# Design review: a nanobody against CHCHD7

The target is human coiled-coil-helix-coiled-coil-helix domain-containing protein 7 (CHCHD7).

Target sequence: MPSVTQRLRDPDINPCLSESDASTRCLDENNYDRERCSTYFLRYKNCRRFWNSIVMQRRKNGVKPFMPTAAERDEILRAVGNMPY

Starting nanobody, numbered sequentially along the chain: EVQLVESGGGLVQPGRSLTLSCAASGFTFSSYAMGWYRQAPGKQRELVAAIDSGSTVYADSVKGRFTISRDNAKNSIYLQMNSLRPEDTALYYCAKPEFDWATYESFQFMDYWGQGTQVTVSS

Folding the sequences together gives this model.
């Protein structure tokens, strides 16, 4: 079975991987001063909120997998037009 | 409202054991990953152990000594801490993510935290 770390790095499972990495990079570069990284944390939170709305819609409609794969998410983002987070 | 309430901390001698409990309410408990985190003075909060429906994970420093478990009927997770060392001294927190598909990511991104229970290991 894949480890938790492998699952968290899997783009089909984690829709907010790049936003999480950017937040971590900011903390590393700023001696873990969270106030300097608030914009990155906000982007990460908005990313999770956006994809949760898609998951909720797919659950209501019975569409599996409930979390879209990376390819499906690319299609959804193209249809939206502007980056929603 | 989401509530996470830790208990079971205390002062113990090195080599002894403690069991921590976290009682959860305000959400569908069985749907969420949950975790134990700890923070020693002057240090970052770190993951100790986490559990979801199919797996557990442990920090390297506690593997073989600590065991996380979950009782969905009681809406609780537990941390059995054996062979305690002075380095385990910390404030221990129970945490959950906001969404059931988000799991035990970085400690910076857990969304709900209890107030913590203090564990002190000293002679």
């Amino acid at each position: 079975m894949p480890s938790v770390t492998q699952r968290l790095r899997d783009p089909d499972i984690n829709p907010c991987l790049s936003e999480s990495d950017a937040s971590t990079r900011c903390l590393d570069e700023n001696n873990y001063d969270r106030e300097r990284c608030s914009t990155y944390f906000l982007r990460y939170k908005n990313c999770r909120r956006f994809w949760n709305s898609i998951v909720m819609q797919r659950r209501k409609n019975g569409v599996k997998p409930f979390m879209p794969t990376a390819a499906e998410r690319d299609e959804i983002l193209r249809a939206v037009g502007n980056m929603p987070y | 409202e989401v509530q996470l309430v830790e208990s079971g901390g205390g002062l113990v001698q090195p080599g002894r054991s403690l069991t921590l409990s976290c009682a959860a309410s305000g959400f569908t408990f069985s749907s969420y990953a949950m975790g134990w985190y700890r923070q020693a003075p002057g240090k970052q909060r770190e993951l100790v152990a986490a559990i979801d429906s199919g797996s557990t994970v442990y920090a390297d420093s506690v593997k073989g000594r600590f065991t996380i478990s979950r009782d969905n009927a009681k809406n609780s997770i537990y941390l059995q801490m054996n062979s305690l060392r002075p380095e385990d001294t910390a404030l221990y927190y129970c945490a959950k993510p906001e969404f059931d598909w988000a799991t035990y990511e970085s400690f910076q991104f857990m969304d709900y935290w209890g107030q913590g229970t203090q564990v002190t290991v000293s002679s």

All structures and binding outcomes here are computed predictions, and none comes from an assay.

## Step 1: p.Phe99Ile/p.Phe109Trp

Two phenylalanines in the binder's CDR3 become a branched isoleucine and a larger tryptophan. Their original contacts are unknown because the starting nanobody cannot be placed reliably on the target. Flag on this pair: predicted affinity loss. The variant has no dependable placement either, so contacts cannot explain the loss, and both mutations are dropped.

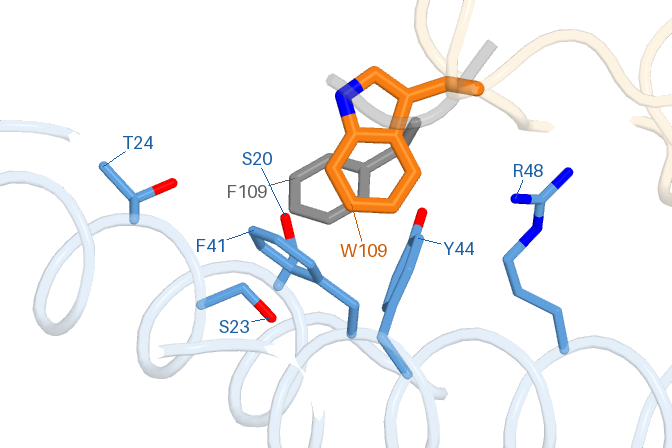
Close-up of p.Phe109Trp, with the old side chain gray, the new one orange, and target residues including Ser20, Tyr44 and Arg48 blue. Only one of the repeated predictions is pictured each time, with dashes for its possible hydrogen bonds; some don't hold up in repeat predictions, and the text doesn't count them.

## Step 2: p.Phe99Trp/p.Glu105Ser

This step enlarges the ring at binder position 99 and removes a CDR3 negative charge at 105, neither with known partners. What the pair does, in the prediction, is reduce binding. The pose remains uncertain and offers no explanation, and the starting design remains the parent sequence.

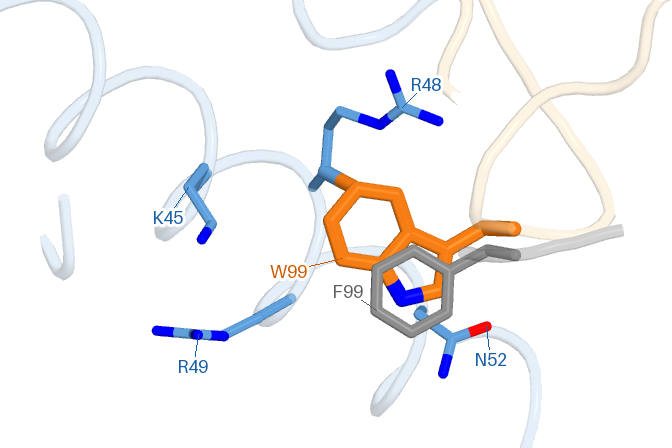
The p.Phe99Trp mutation with target Lys45, Arg48, Arg49 and Asn52.

## Step 3: p.Ser55Trp/p.Phe99Asn

Binder Ser55 in CDR2 becomes bulky, while Phe99 becomes small and polar; again, the old contacts are unknown. After these mutations, the binder is expected to hold the target more loosely than the parent sequence does. There is still no reliable interface to interpret, and neither mutation is kept.

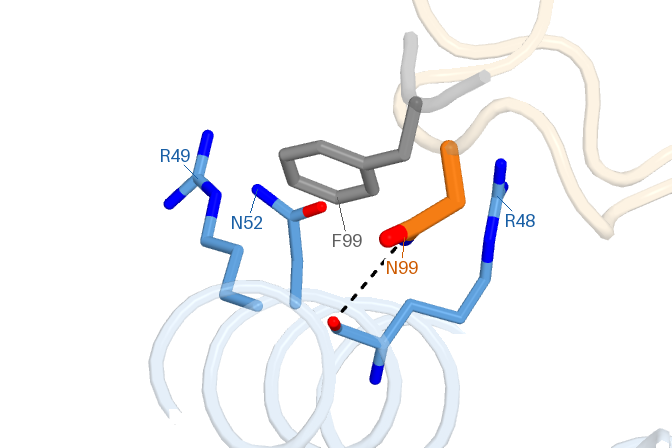
The p.Phe99Asn mutation with target Arg48, Arg49 and Asn52.

## Step 4: p.Asp52Tyr/p.Phe99Tyr

Tyrosine replaces binder Asp52 in CDR2 and Phe99 in CDR3, both without established contacts. I'd call this pair a predicted winner for binding, by a large margin.

The binder now takes a defined pose, with its Tyr99 lying against Arg48, Arg49 and Asn52 on a target helix. A ring tipped with a hydroxyl plausibly suits this patch, covering the arginine stems while tolerating polar surroundings. Binder Tyr52 makes no lasting target contact, but it could act indirectly, so the credit stays with the pair. Both enter the parent sequence.

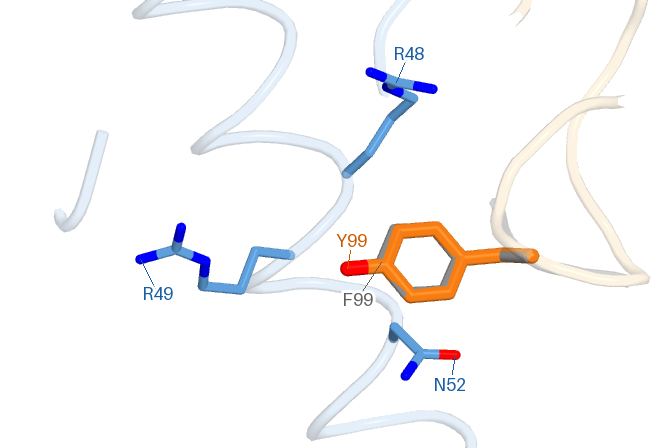
The p.Phe99Tyr mutation with target Arg48, Arg49 and Asn52.

## Step 5: p.Tyr99His

A smaller, more polar ring replaces binder Tyr99, which rests on target Arg48, Arg49 and Asn52. When introduced into this binder, p.Tyr99His impairs predicted binding.

The pose is different: His99 hydrogen-bonds to target Ser20, including its backbone, and leans on target Tyr44. These bonds apparently do not make up for the original packing, which suggests that tyrosine helps set the binder's orientation. Tyr99 stays.

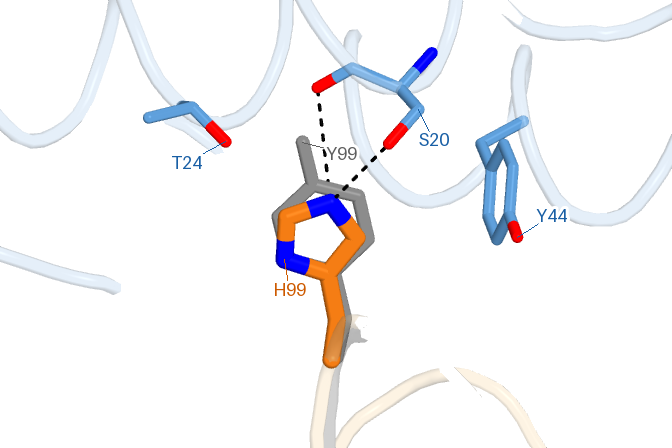
The p.Tyr99His mutation with target Ser20, Thr24 and Tyr44, the old binder overlaid on the new pose.

## Step 6: p.Thr56Tyr/p.Tyr99Leu/p.Phe109Trp

Binder Thr56 in CDR2 grazes target Val4, and Tyr99 covers its arginine-rich patch. Binder Phe109 sits against target Ser20, Ser23 and Tyr44, with a backbone hydrogen bond to Arg48. The binder with all three mutated is predicted to underperform the parent sequence badly.

No reliable pose remains. Losing the ring at 99 or crowding at 109 could be responsible, but the three effects cannot be separated, and the set is discarded.

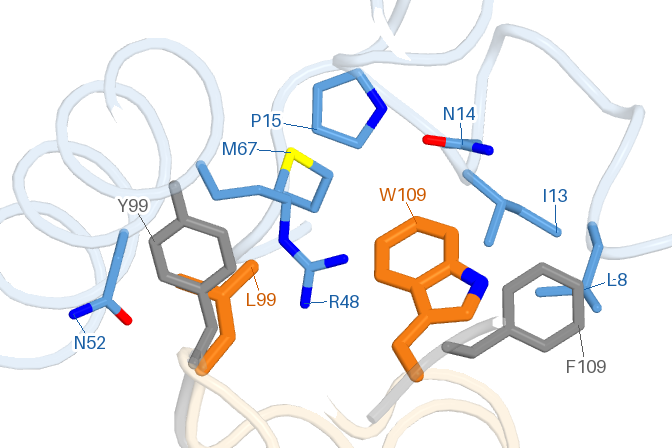
The p.Tyr99Leu/p.Phe109Trp mutations with target residues including Leu8, Asn14, Arg48 and Asn52, the old binder overlaid on the new pose.

## Step 7: p.Ser55Tyr/p.Tyr99Arg/p.Asp111Glu

Binder Ser55 lightly brushes target Val4 and Arg7. Binder Tyr99 and Asp111 both engage target Arg48, the first by packing and the second through a salt bridge. Flag on this trio: a large predicted affinity loss.

The new contacts cannot be assigned with confidence. An arginine facing two target arginines may be repelled, though the other mutations could contribute. The parent sequence is unchanged.

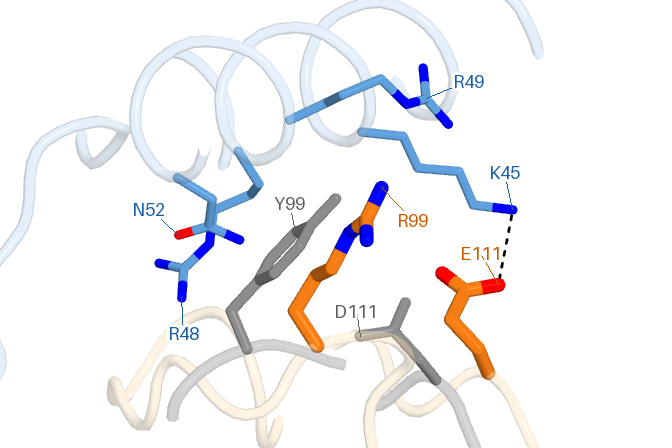
The p.Tyr99Arg/p.Asp111Glu mutations with target Lys45, Arg48, Arg49 and Asn52.

## Step 8: p.Glu105Phe/p.Phe107Asp/p.Phe109Gly

In the binder's CDR3, Glu105 hydrogen-bonds to target Asn14 and Ser20, Phe107 skims target Tyr32 and Arg34, and Phe109 covers target Ser20, Ser23 and Tyr44. What these mutations do, basically, is boost predicted binding.

Phe105 now meets hydrophobic target Leu8, Asp107 forms a salt bridge with target Arg34, and Gly109 only just reaches target Tyr44 and Arg48. Binder Tyr104 moves its packing from target Leu8 to Ser20, and binder Gln108 settles against target Tyr44. Glycine probably frees room for these neighbors while the other two side chains better match their partners. None is tested alone, and all three are carried forward.

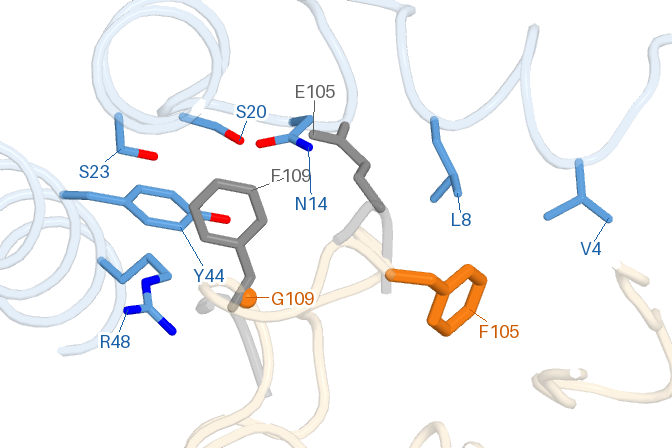
The p.Glu105Phe/p.Phe109Gly mutations with target residues including Leu8, Asn14, Ser20 and Tyr44.

## Step 9: p.Asp107Phe/p.Gly109Phe/p.Asp111Ser

This step replaces binder Asp107 and Asp111, which pair with target Arg34 and Arg48 respectively, and returns a ring to position 109, near target Tyr44. Afterward, the binder is modelled as holding on far more loosely than the parent sequence.

Its placement becomes uncertain. Removing two charge pairs while adding bulk is a likely cause, and the mutations are set aside.

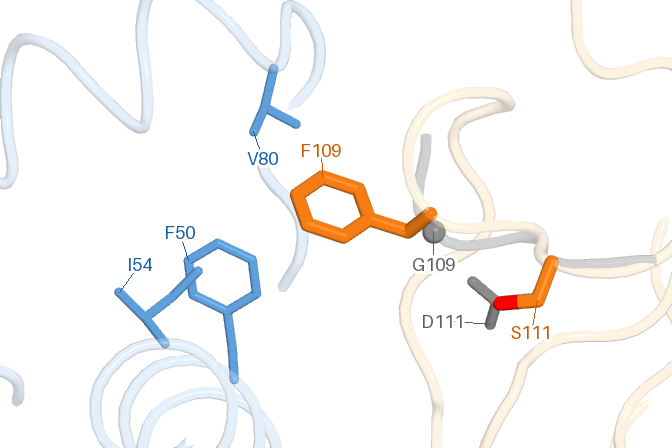
The p.Gly109Phe/p.Asp111Ser mutations with target Phe50, Ile54 and Val80, the old binder overlaid on the new pose.

## Step 10: p.Asp100Trp

Binder Asp100 in CDR3, salt-bridged to target Arg59, becomes a large aromatic residue. I'd call p.Asp100Trp a winner for predicted binding.

Trp100 rests on target Val55, and the pose shifts. Binder framework residues Gln44 and Arg45 gain hydrogen bonds to target Arg34, Arg45 through its backbone. Meanwhile, binder Val57 leaves target Val4, and binder Gln108 gives up target Thr24 and Tyr44. Covering a nonpolar side chain and recruiting the framework appear to outweigh these losses and the salt bridge. Trp100 joins the parent sequence.

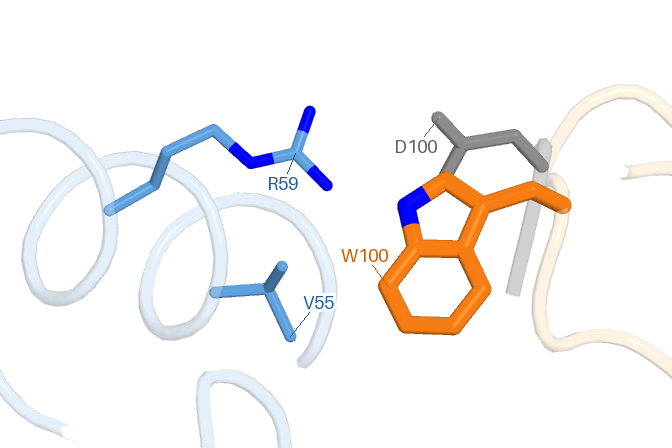
The p.Asp100Trp mutation with target Val55 and Arg59.

## Step 11: p.Pro97Gln/p.Tyr99Gln/p.Gln108Val

In the binder's CDR3, Pro97 makes glancing contact with target Arg48, Tyr99 lies on the same helix, and Gln108 now sits against target Phe41. Introduced together, the three mutations severely impair computed binding.

The resulting pose is too uncertain to read. Loss of the tyrosine ring or of proline's restraint on the loop may matter, as may the valine. None is retained.

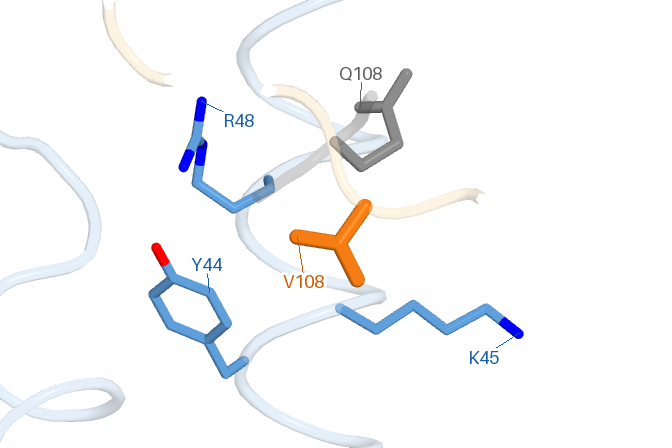
The p.Gln108Val mutation with target Tyr44, Lys45 and Arg48, the old binder overlaid on the new pose.

## Step 12: p.Tyr99Ser/p.Asp111Glu

Binder Tyr99, spanning target Arg48, Arg49 and Asn52, shrinks to serine, and Asp111, paired with target Arg48, lengthens by one carbon. The binder with this pair falls far short of the parent sequence in predicted binding.

Ser99 hydrogen-bonds to target Asn52, Glu111 keeps the salt bridge, and binder Glu98 adds another to Arg48. However, the ring's packing is gone, and binder Trp101 and Tyr104 lose hydrogen bonds to target Asn52 and the Ser20 backbone, respectively. The new polar contacts seem a poor substitute, although the longer acid may share the blame. Both mutations are dropped.

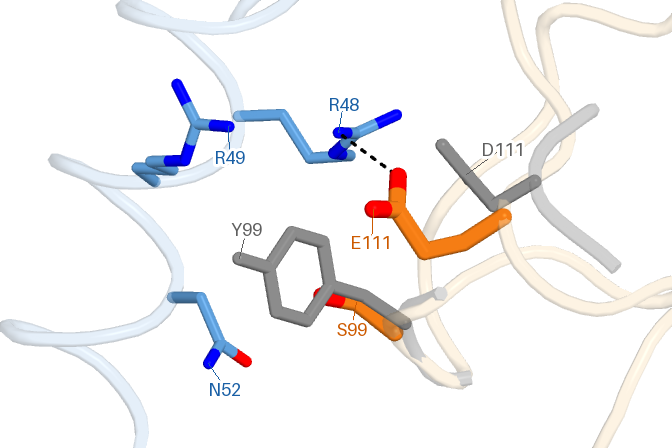
The p.Tyr99Ser/p.Asp111Glu mutations with target Arg48, Arg49 and Asn52.

## Step 13: p.Asp107Glu/p.Gln108Val/p.Asp111Ile

Binder Asp107 and Asp111 form the salt bridges to target Arg34 and Arg48, while Gln108 touches target Phe41. Flag on mutating all three: a steep drop in expected affinity.

The binder has no trustworthy pose. Isoleucine cannot pair with arginine's charge, which may explain part of the loss, and the parent sequence stands.

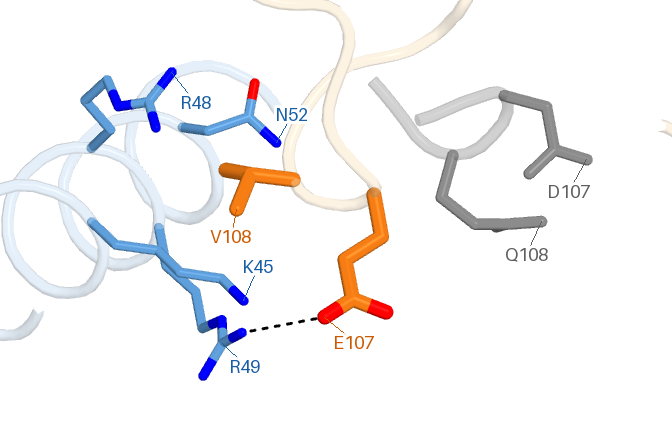
The p.Asp107Glu/p.Gln108Val mutations with target Lys45, Arg48, Arg49 and Asn52, the old binder overlaid on the new pose.

## Step 14: p.Gly109Leu

Binder Gly109, whose backbone now hydrogen-bonds to target Arg48, gains a hydrophobic side chain. What p.Gly109Leu does is sharply reduce predicted binding.

Leu109 presses against target Ser20 and Tyr44 but loses that backbone bond. The binder gains contacts around target Val4 and Arg7, while its framework loses packing and a hydrogen bond at target Arg34. The added bulk probably disturbs a fit that glycine permits, so Gly109 stays.

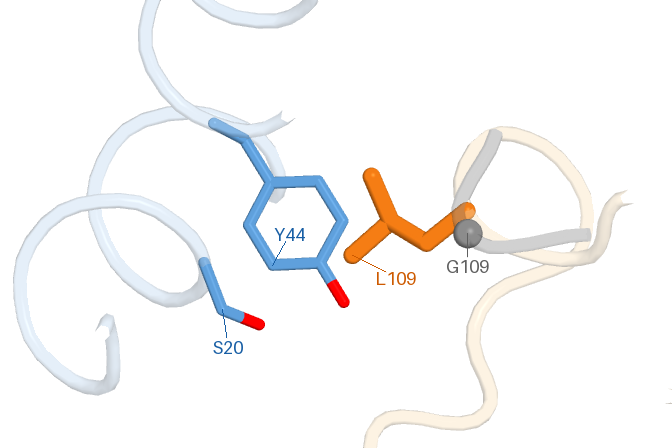
The p.Gly109Leu mutation with target Ser20 and Tyr44.

## The resulting design

The best design overall comes from step 10 and carries p.Asp52Tyr/p.Phe99Tyr/p.Asp100Trp/p.Glu105Phe/p.Phe107Asp/p.Phe109Gly. It is predicted to bind far better than the start, with a confidently modelled interface.

Final sequence: EVQLVESGGGLVQPGRSLTLSCAASGFTFSSYAMGWYRQAPGKQRELVAAIYSGSTVYADSVKGRFTISRDNAKNSIYLQMNSLRPEDTALYYCAKPEYWWATYFSDQGMDYWGQGTQVTVSS

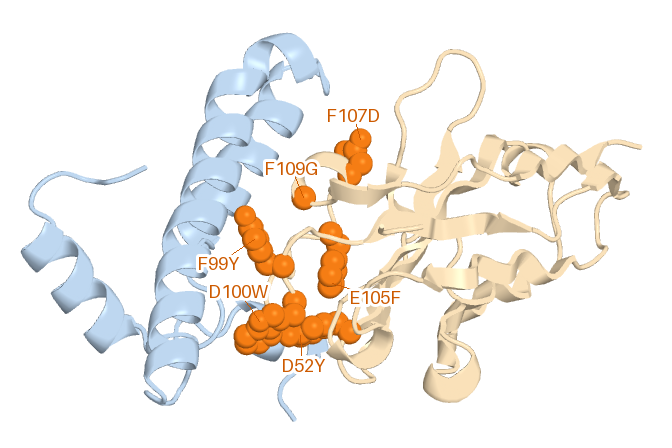
The whole final complex, with the target pale blue, the binder pale orange, and side chains that differ from the start as orange spheres.

## What CHCHD7 wants from a binder

The predictions favor an interface carried by aromatic residues in CDR3. Binder Tyr99 covers target Arg48, Arg49 and Asn52, while Trp100 and Phe105 cover target Val55 and Leu8. Binder Trp101 sits among target Pro15, Arg48, Trp51, Asn52 and Met67, and binder Tyr104 engages target Ser20, Ser23, Thr24 and Tyr44. These last two binder positions are never mutated, so their importance is inferred from contacts.

The predictions also favor aspartates at binder positions 107 and 111, facing target Arg34 and Arg48, and glycine at 109. They argue against replacing Tyr99, adding bulk at 109 or removing those acids, although the acids are only changed alongside other mutations. An extra hydrogen bond or packing contact is not enough to improve predicted binding if it disturbs the surrounding interface.